# Designing a minibinder against a TIGR02444 family protein from Cellvibrionales

Target sequence: MLISTDDFWSWALERYQNPRVRDLLLALQESDDIIILEVMFMAWLGSRELQLDHIVCEQLRDSISPWVNHVVKPLRQQRQIWSQDPDAEKLKSMMLAIELEAEHQLAELLCGAVATEVLHYDAVCVDSNLALLPELCRKPDVIKQLSDVFRG

Starting binder: MEDIIEELLRLLEEGKSREAFFAYLDRVGDEIIEEAKSPIAKKAAEQIKKAISKLFKELVNVYFDELEKQ

Structure prediction before any mutation:
């Protein structure tokens, strides 16, 4: 199968350790409410010459939205609340582990949603995949920044 | 639908049983499946129900097992 959760997850963890990648993605999450793993997934597919269209991108968003909105975002929010409470140390540790597992499940959902729907493009298509996201489609400078940091 | 974390905290404050927590988590998963409109979304919703159960029932069991030790 061209789409492997293990391959994507490993790539995402490695790229996210780069402060330039992490800081840009966190800023966009704050300013534009992007879904970080979704953005990374679009870039990962593009780097492998796998292109989406608008219909598949919408199906992808619909597939992940219940998990993101009902699980991932609330876990992140609750961890942030407890980070300010010194008596919550054990709970913070448990919540970090649960949040990481929830992000891994998000990676599974992303890969499962597009496994048979991507097209081989014969060229790197990071920018065009990123432009499918409504949070980014009218921000070509941001798309260029993202494409640049994901290259290295 | 309320966020799962907010509802779990509310059930905790109300002193609900382990079985009530499990019933809530099953109901959330079922509602997500019922609301899915396409075959792809329905497949994802079934995965989400399984993931909710795995993640949060384990958390609930840890909580109630600790109460039983007291």
């Amino acid at each position: 199968m061209l789409i492997s959760t293990d391959d994507f997850w490993s790539w995402a963890l490695e790229r996210y350790q780069n402060p330039r990648v992490r800081d840009l993605l966190l800023a966009l999450q704050e300013s534009d409410d992007i879904i970080i793993l979704e953005v990374m997934f679009m870039a990962w597919l593009g780097s492998r010459e796998l292109q989406l269209d608008h219909i598949v991108c919408e199906q992808l968003r619909d597939s992940i939205s219940p998990w993101v909105n009902h699980v991932v975002k609330p876990l992140r929010q609750q961890r942030q609340i407890w980070s300010q409470d010194p008596d919550a140390e054990k709970l913070k540790s448990m919540m970090l582990a649960i949040e990481l597992e929830a992000e891994h499940q998000l990676a599974e959902l992303l890969c499962g949603a597009v496994a048979t729907e991507v097209l081989h493009y014969d060229a790197v298509c990071v920018d065009s995949n990123l432009a499918l996201l409504p949070e980014l489609c009218r921000k070509p400078d941001v798309i260029k920044q993202l494409s640049d940091v994901f290259r290295g | 639908m309320e966020d799962i974390i907010e509802e779990l905290l509310r059930l905790l404050e109300e002193g609900k049983s382990r079985e009530a927590f499990f019933a809530y988590l099953d109901r959330v998963g079922d509602e997500i499946i019922e609301e899915a409109k396409s075959p792809i979304a329905k497949k994802a919703a079934e995965q989400i129900k399984k993931a909710i159960s795995k993640l949060f029932k384990e958390l609930v069991n840890v909580y109630f097992d600790e109460l039983e030790k007291q």

All structures here, and all verdicts on whether binding rises, falls or holds, are computed rather than measured.

## Round 1: p.Asp3Thr, p.Lys54Arg, p.Glu58Lys

In the starting binder, Asp3 rests on target Pro74, Lys54 grazes target Glu101, and Glu58 makes no lasting contact. The variant shows better predicted binding and becomes the best design so far.

Thr3 stays on the proline, while Arg54 and Lys58 both form salt bridges with target Glu101. Offering this acid a positive charge in place of a negative one probably helps. Binder Ile52 also gains target Val71, and binder Met1 loses target His70.

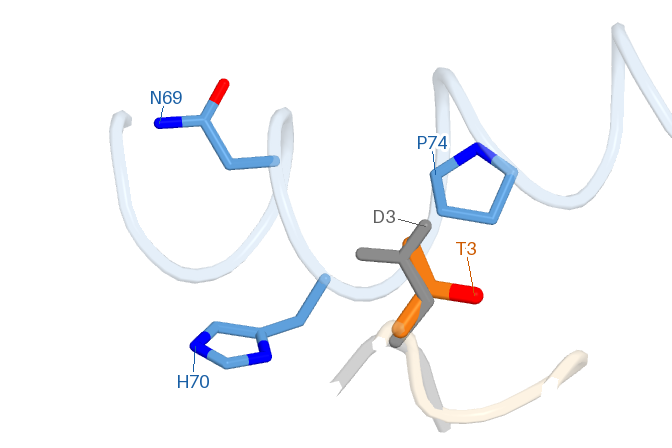
p.Asp3Thr near target His70 and Pro74, with the old side chain gray, the new one orange and target residues blue. These views use one predicted model apiece and draw its polar contacts as dashes; a bond that most other predictions lack is treated as absent in the text.

## Round 2: p.Ala44Leu, p.Lys58Met, p.Leu59Trp

Binder Ala44 sits against target Ser63, Lys58 pairs with target Glu101, and Leu59 brushes target Met94 and Ile98. Following these replacements, the binder is predicted to bind far less tightly, so they are dropped.

No reliable bound structure emerges. Losing the salt bridge or crowding the interface with larger side chains could each be responsible.

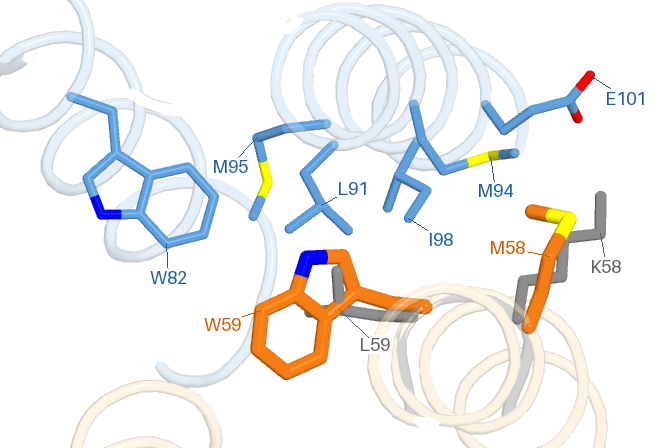
p.Leu59Trp and p.Lys58Met near target Met94, Ile98 and Glu101.

## Round 3: p.Ala44Gln, p.Ala51Ser, p.Leu55Phe, p.Leu59Met

Binder Ala44 and Leu59 start as before. Ala51 lies against target Trp67 and Gln105, and Leu55 against target Trp67, Ile98 and Glu101. Bottom line: much poorer predicted binding, and nothing is kept.

The model cannot place this binder with confidence. Extra bulk at 44, 51 and 55 may hold its third helix away from the target.

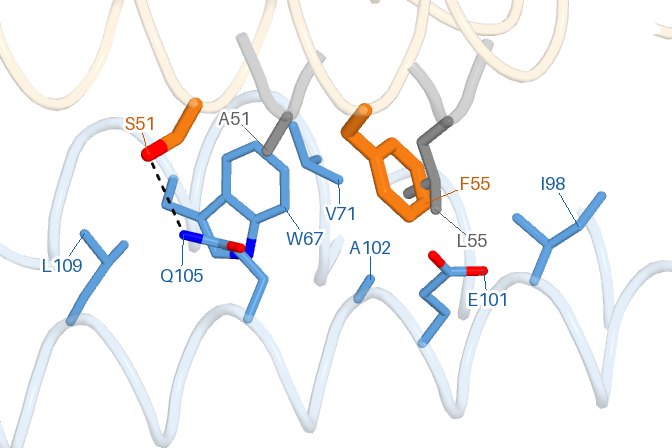
p.Leu55Phe and p.Ala51Ser near target Trp67, Ile98 and Gln105.

## Round 4: p.Met1Pro, p.Ala44Val, p.Ala51Val, p.Val62Glu

Binder Met1 has no stable partner, the alanines meet target Ser63, Trp67 and Gln105, and Val62 contacts target Met94. The variant shows far poorer predicted binding and is discarded.

Its placement is uncertain. Branched valine is bulkier than alanine and less suited to a helix, and Glu62 puts charge where a nonpolar contact was; either could hurt.

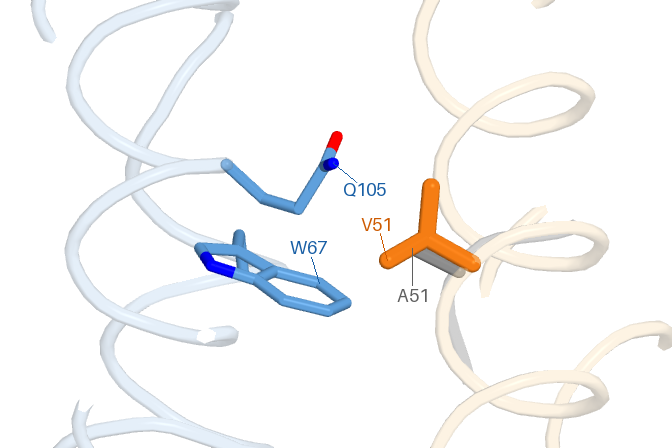
p.Ala51Val near target Trp67 and Gln105.

## Round 5: p.Met1Arg, p.Thr3Asp, p.Ile52Ala

Binder Met1 is unengaged, Thr3 rests on target Pro74, and Ile52 packs against target Trp67 and Val71. With these replacements, the binder is expected to bind much less tightly, and none is retained.

Arg1 grazes target His70 and Asp3 keeps the proline contact, but Ala52 hardly reaches either former partner. Lost hydrophobic packing is the likeliest cause.

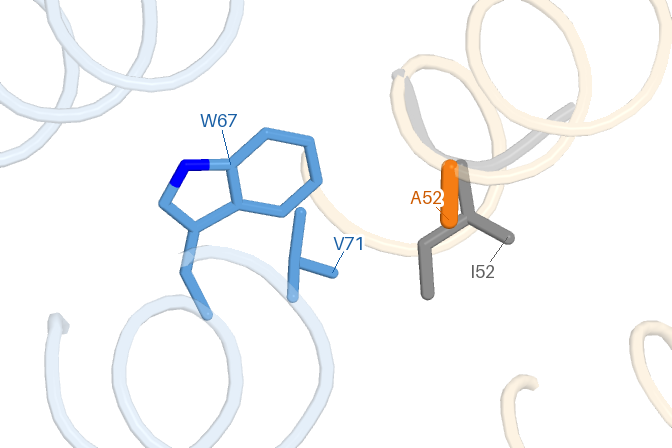
p.Ile52Ala near target Trp67 and Val71.

## Round 6: p.Ile5Lys, p.Lys42Arg, p.Gln47Glu, p.Ala51Val

Binder Ile5 contacts target Pro74 and Gln78, Gln47 meets target Leu109, and Ala51 meets target Trp67 and Gln105. Lys42 has no regular partner. Bottom line: far poorer predicted binding, so the round 1 design stays.

No trustworthy complex results. Charges at 5 and 47 may disrupt nonpolar packing, and valine at 51 is again a suspect.

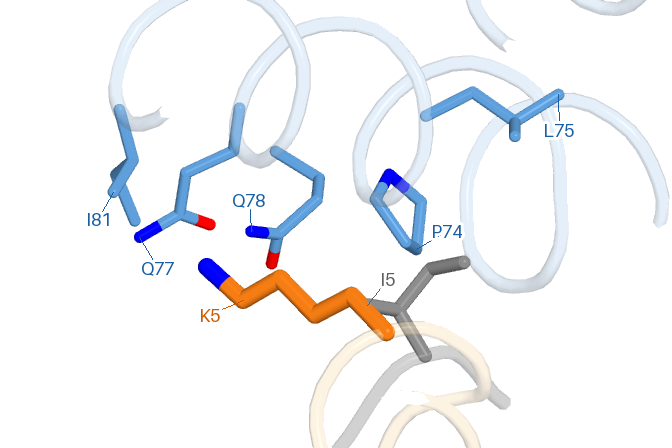
p.Ile5Lys near target Pro74, Leu75 and Gln78.

## Round 7: p.Asp65Glu

Binder Asp65, in the third helix, has no lasting contact with the target. The p.Asp65Glu variant shows better predicted binding and becomes the best design so far.

Glu65 has no steady partner either, so contacts do not explain the gain. Glutamate generally favors helices more than aspartate does, which may contribute.

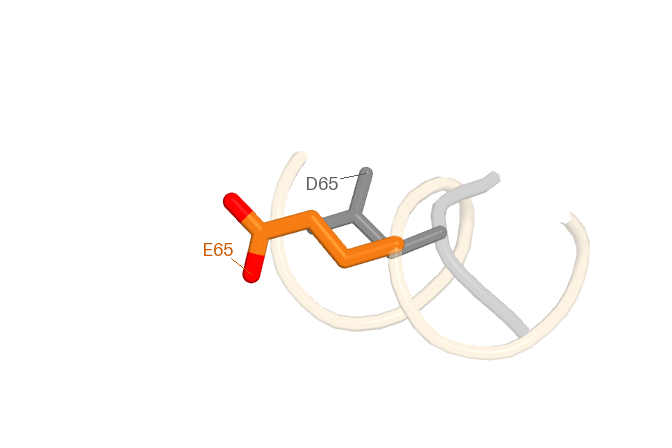
p.Asp65Glu, with no target residue close enough to draw.

## Round 8: p.Leu9Val, p.Phe56Tyr, p.Leu59Arg

Binder Leu9 brushes target Gln78, Phe56 packs against target Val71 and Leu75, and Leu59 has no consistent contact. Following these replacements, the binder is predicted to bind far less tightly, and the set is rejected.

The binding geometry is unresolved. Arg59 may bring charge too near the target's nonpolar Met94 and Ile98, though its effect is not isolated.

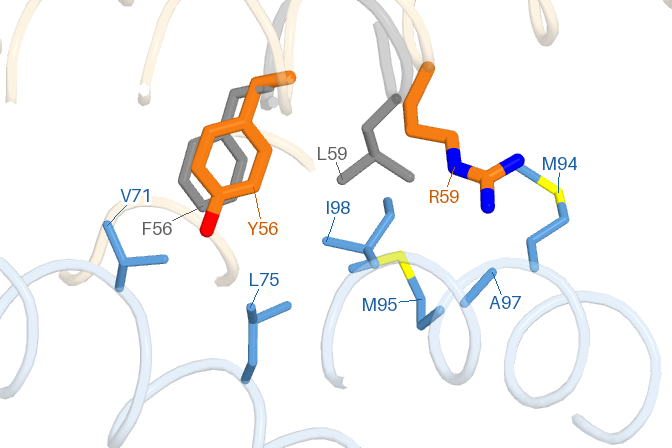
p.Leu59Arg and p.Phe56Tyr near target Val71, Leu75, Met94 and Ile98.

## Round 9: p.Ile40Leu, p.Ala51Gly, p.Tyr63Leu

Binder Ile40 grazes target Gln59 and Ser63, Ala51 lies against target Trp67 and Gln105, and Tyr63 is unengaged. Bottom line: improved predicted binding, and all three carry forward.

Leu40 packs against target Ala113, Gly51 only skims target Trp67, and Leu63 lightly touches target Trp82 and Leu91. Binder Leu59 gains target Met95. Glycine may let the helix settle closer while the leucines extend its hydrophobic face.

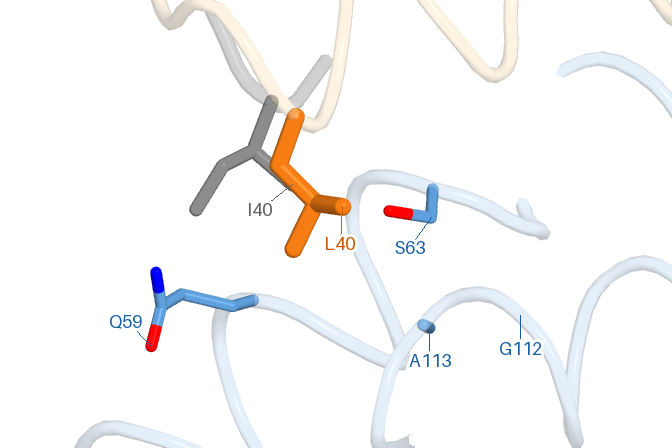
p.Ile40Leu near target Gln59, Ser63 and Ala113.

## Round 10: p.Ile5Ala, p.Ile48Phe, p.Lys58Glu

Binder Ile5 contacts target Pro74 and Gln78, Ile48 nestles among target Pro66, Trp67 and Leu109, and Lys58 pairs with target Glu101. The variant shows much poorer predicted binding and is set aside.

No dependable pose is found. Ala5 offers less surface, Phe48 may overfill its site, and Glu58 would repel its former partner.

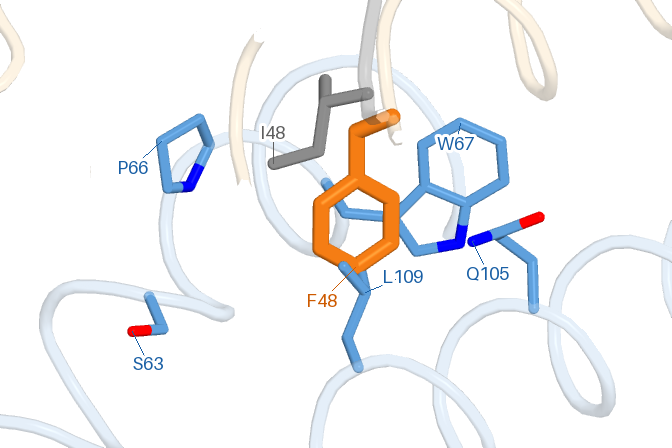
p.Ile48Phe, laid onto the earlier design's pose, near target Pro66, Trp67 and Leu109.

## Round 11: p.Glu13Asp, p.Phe21Leu, p.Leu55Ile, p.Phe56Tyr

Binder Glu13 and Phe21 make no stable target contacts. Leu55 meets target Trp67, Ile98, Glu101 and Ala102, and Phe56 meets target Val71 and Leu75. After these replacements, the binder is expected to bind more tightly, making this the best design so far.

Asp13 and Leu21 remain unengaged, and Ile55 keeps all its partners except Ala102. Tyr56 stays on target Val71 and hydrogen-bonds to the backbone of target His70. Elsewhere in the binder, Ile4 gains target His70, Glu65 forms a salt bridge with target Lys90, and Leu59 shifts from target Met95 and Ile98 to Trp82.

The new polar bonds plausibly help, and tyrosine alone seems unlikely to explain round 8.

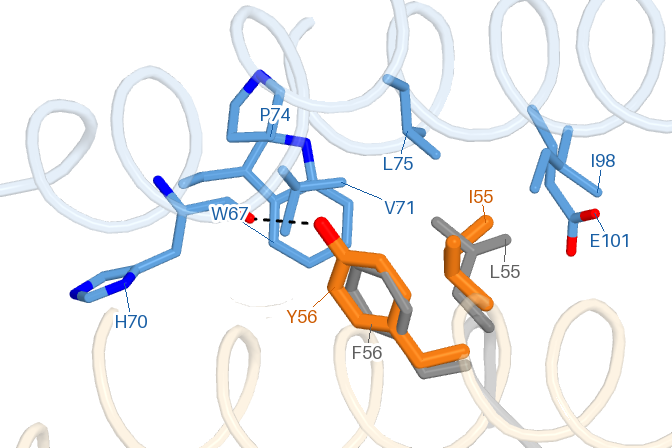
p.Leu55Ile and p.Phe56Tyr near target Trp67, His70, Val71 and Ile98.

## Round 12: p.Ile32Lys, p.Leu40Val, p.Ala41Met, p.Ile55Lys

Binder Ile32 contacts target Pro66 and His70, Leu40 meets target Ala113, and Ala41 brushes target Ser63. Ile55 lies against target Trp67, Ile98 and Glu101. Bottom line: far poorer predicted binding, so none carries forward.

The binder adopts a different pose, in which Lys32, Val40 and Met41 lack steady contacts and Lys55 retains only target Trp67. Charging two hydrophobic positions probably undermines the original fit.

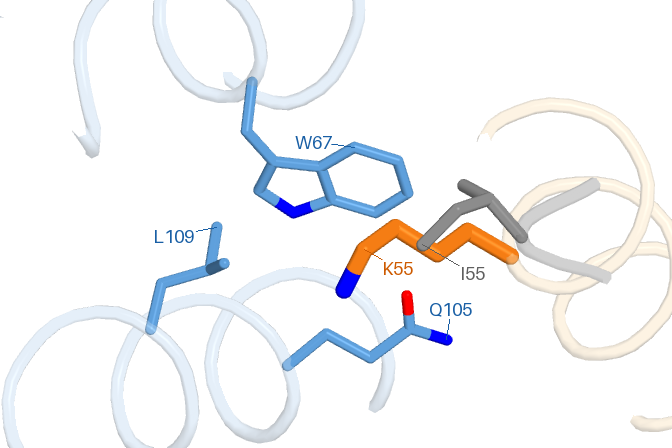
p.Ile55Lys near target Trp67, Gln105 and Leu109, with the old binder laid onto the new pose.

## Round 13: p.Ile4Leu

Binder Ile4 packs against target His70. The p.Ile4Leu variant shows essentially unchanged predicted binding, and Ile4 stays.

Leu4 touches the histidine only lightly, while binder Tyr56 gains target Leu75. This position appears to tolerate either isomer.

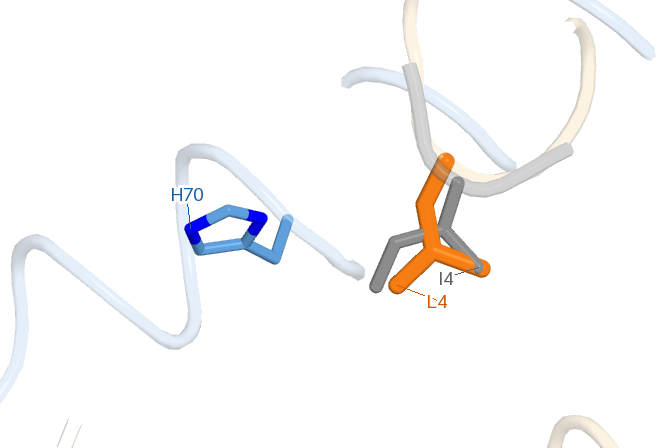
p.Ile4Leu beside target His70.

## Round 14: p.Ile32Arg, p.Gly51Phe, p.Glu66Asp

Binder Ile32 contacts target Pro66 and His70, Gly51 skims target Trp67, and Glu66 grazes target Lys90. Following these replacements, the binder is predicted to bind far less tightly, and they are dropped.

The model finds no convincing placement. Position 51 probably lacks room for a ring, and charge at 32 is again a suspect.

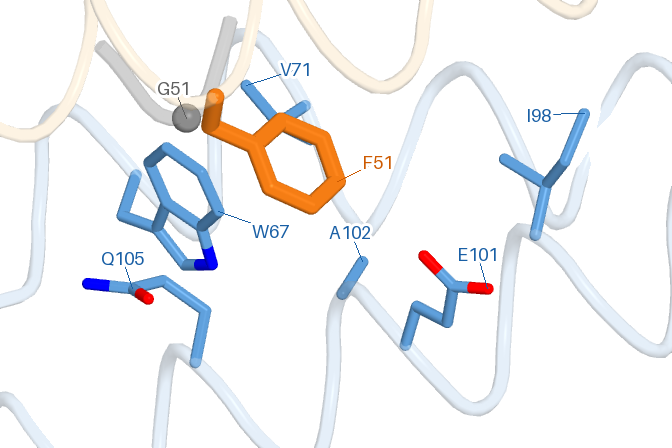
p.Gly51Phe near target Trp67, Ala102 and Gln105.

## Round 15: p.Arg54Gly, p.Glu65Val, p.Glu66Asp

Binder Arg54 forms a salt bridge with target Glu101 and a hydrogen bond with target Gln105. Glu65 pairs with target Lys90, which Glu66 grazes. Bottom line: poorer predicted binding, and the set is not kept.

Gly54 and Val65 lose their partners. Asp66 meets target Leu91, and binder Ile55 and Leu59 gain target Ala102 and Met95, respectively. This added packing apparently cannot offset the lost polar bonds.

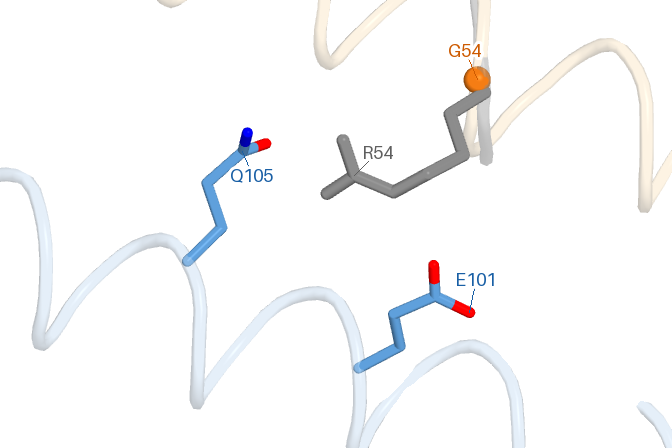
p.Arg54Gly near target Glu101 and Gln105.

## Round 16: p.Ile5Glu, p.Leu59Lys, p.Glu65Asp

Binder Ile5 contacts target Pro74, Leu75 and Gln78, Leu59 rests on target Trp82, and Glu65 pairs with target Lys90. The variant shows far poorer predicted binding and is discarded.

No bound arrangement is well supported. Burying charge at 5 and 59 is probably costly, and Asp65 undoes the replacement favored in round 7.

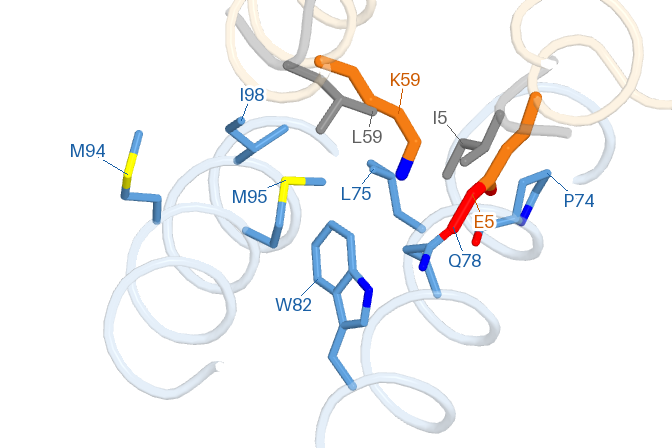
p.Ile5Glu and p.Leu59Lys near target Pro74, Leu75, Trp82 and Met95.

## Round 17: p.Leu40Phe, p.Ile52Val, p.Arg54Trp, p.Leu63Val

Binder Leu40 meets target Ala113, Ile52 meets target Trp67, and Leu63 meets target Trp82. Arg54 bonds with target Glu101 and Gln105. With these replacements, the binder is expected to bind less tightly, so they are rejected.

Phe40 shifts to target Gln59, Val52 keeps target Trp67, and Val63 only brushes target Trp82 and Leu91. Trp54 lies against target Glu101 without pairing with its charge. Binder Ile55 and Leu59 gain packing, but Ile32 loses target Pro66 and Glu65 loses its salt bridge. Again, the lost charge pairs probably matter.

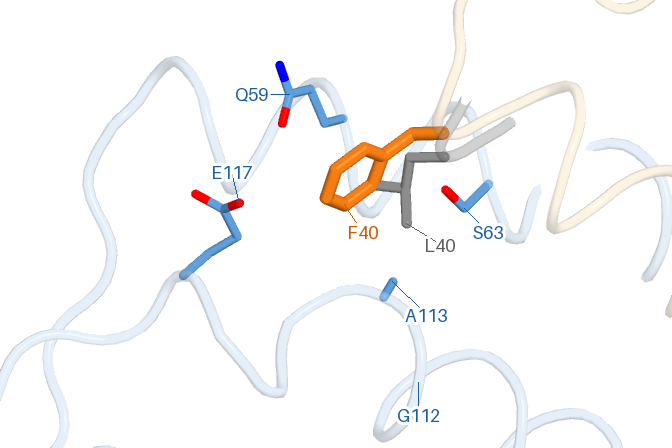
p.Leu40Phe near target Gln59, Ser63 and Ala113.

## What this target wants from a binder

The overall best design comes from round 11 and combines the replacements of rounds 1, 7, 9 and 11. It has a confidently modelled interface and far better predicted binding than the start.

Final binder: METIIEELLRLLDEGKSREALFAYLDRVGDEIIEEAKSPLAKKAAEQIKKGISRIYKKLVNVLFEELEKQ

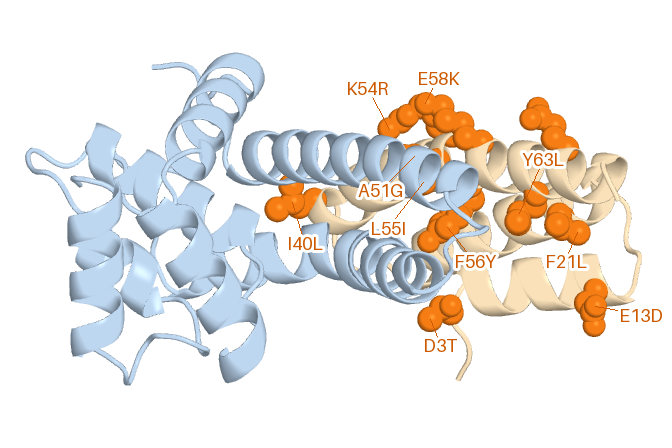
The final complex, with the target pale blue, the binder pale orange and side chains that differ from the start as orange spheres.

The predictions favor an aliphatic face along the binder's third helix. Ile48, Ile52 and Ile55 gather around target Trp67, Leu40 reaches target Ala113, Leu59 and Leu63 meet target Trp82, and Val62 meets target Leu91 and Met94. From the other helices, Ile4, Ile5 and Ile32 cover the target surface around Pro66, His70 and Pro74. Binder positions 44 and 51 appear to need very small residues, here alanine and glycine.

Polar groups are favored where they have partners: binder Arg54 and Lys58 at target Glu101, binder Glu65 at target Lys90, and the binder Tyr56 hydroxyl at the backbone of target His70.

The predictions argue against charge at binder positions 5, 32, 55 and 59, added bulk at 44, 48 and 51, shorter side chains at 52, and losing positive charge at 54 or 58. Only p.Asp65Glu and p.Ile4Leu are tested alone, so the other preferences are inferred from replacements made together.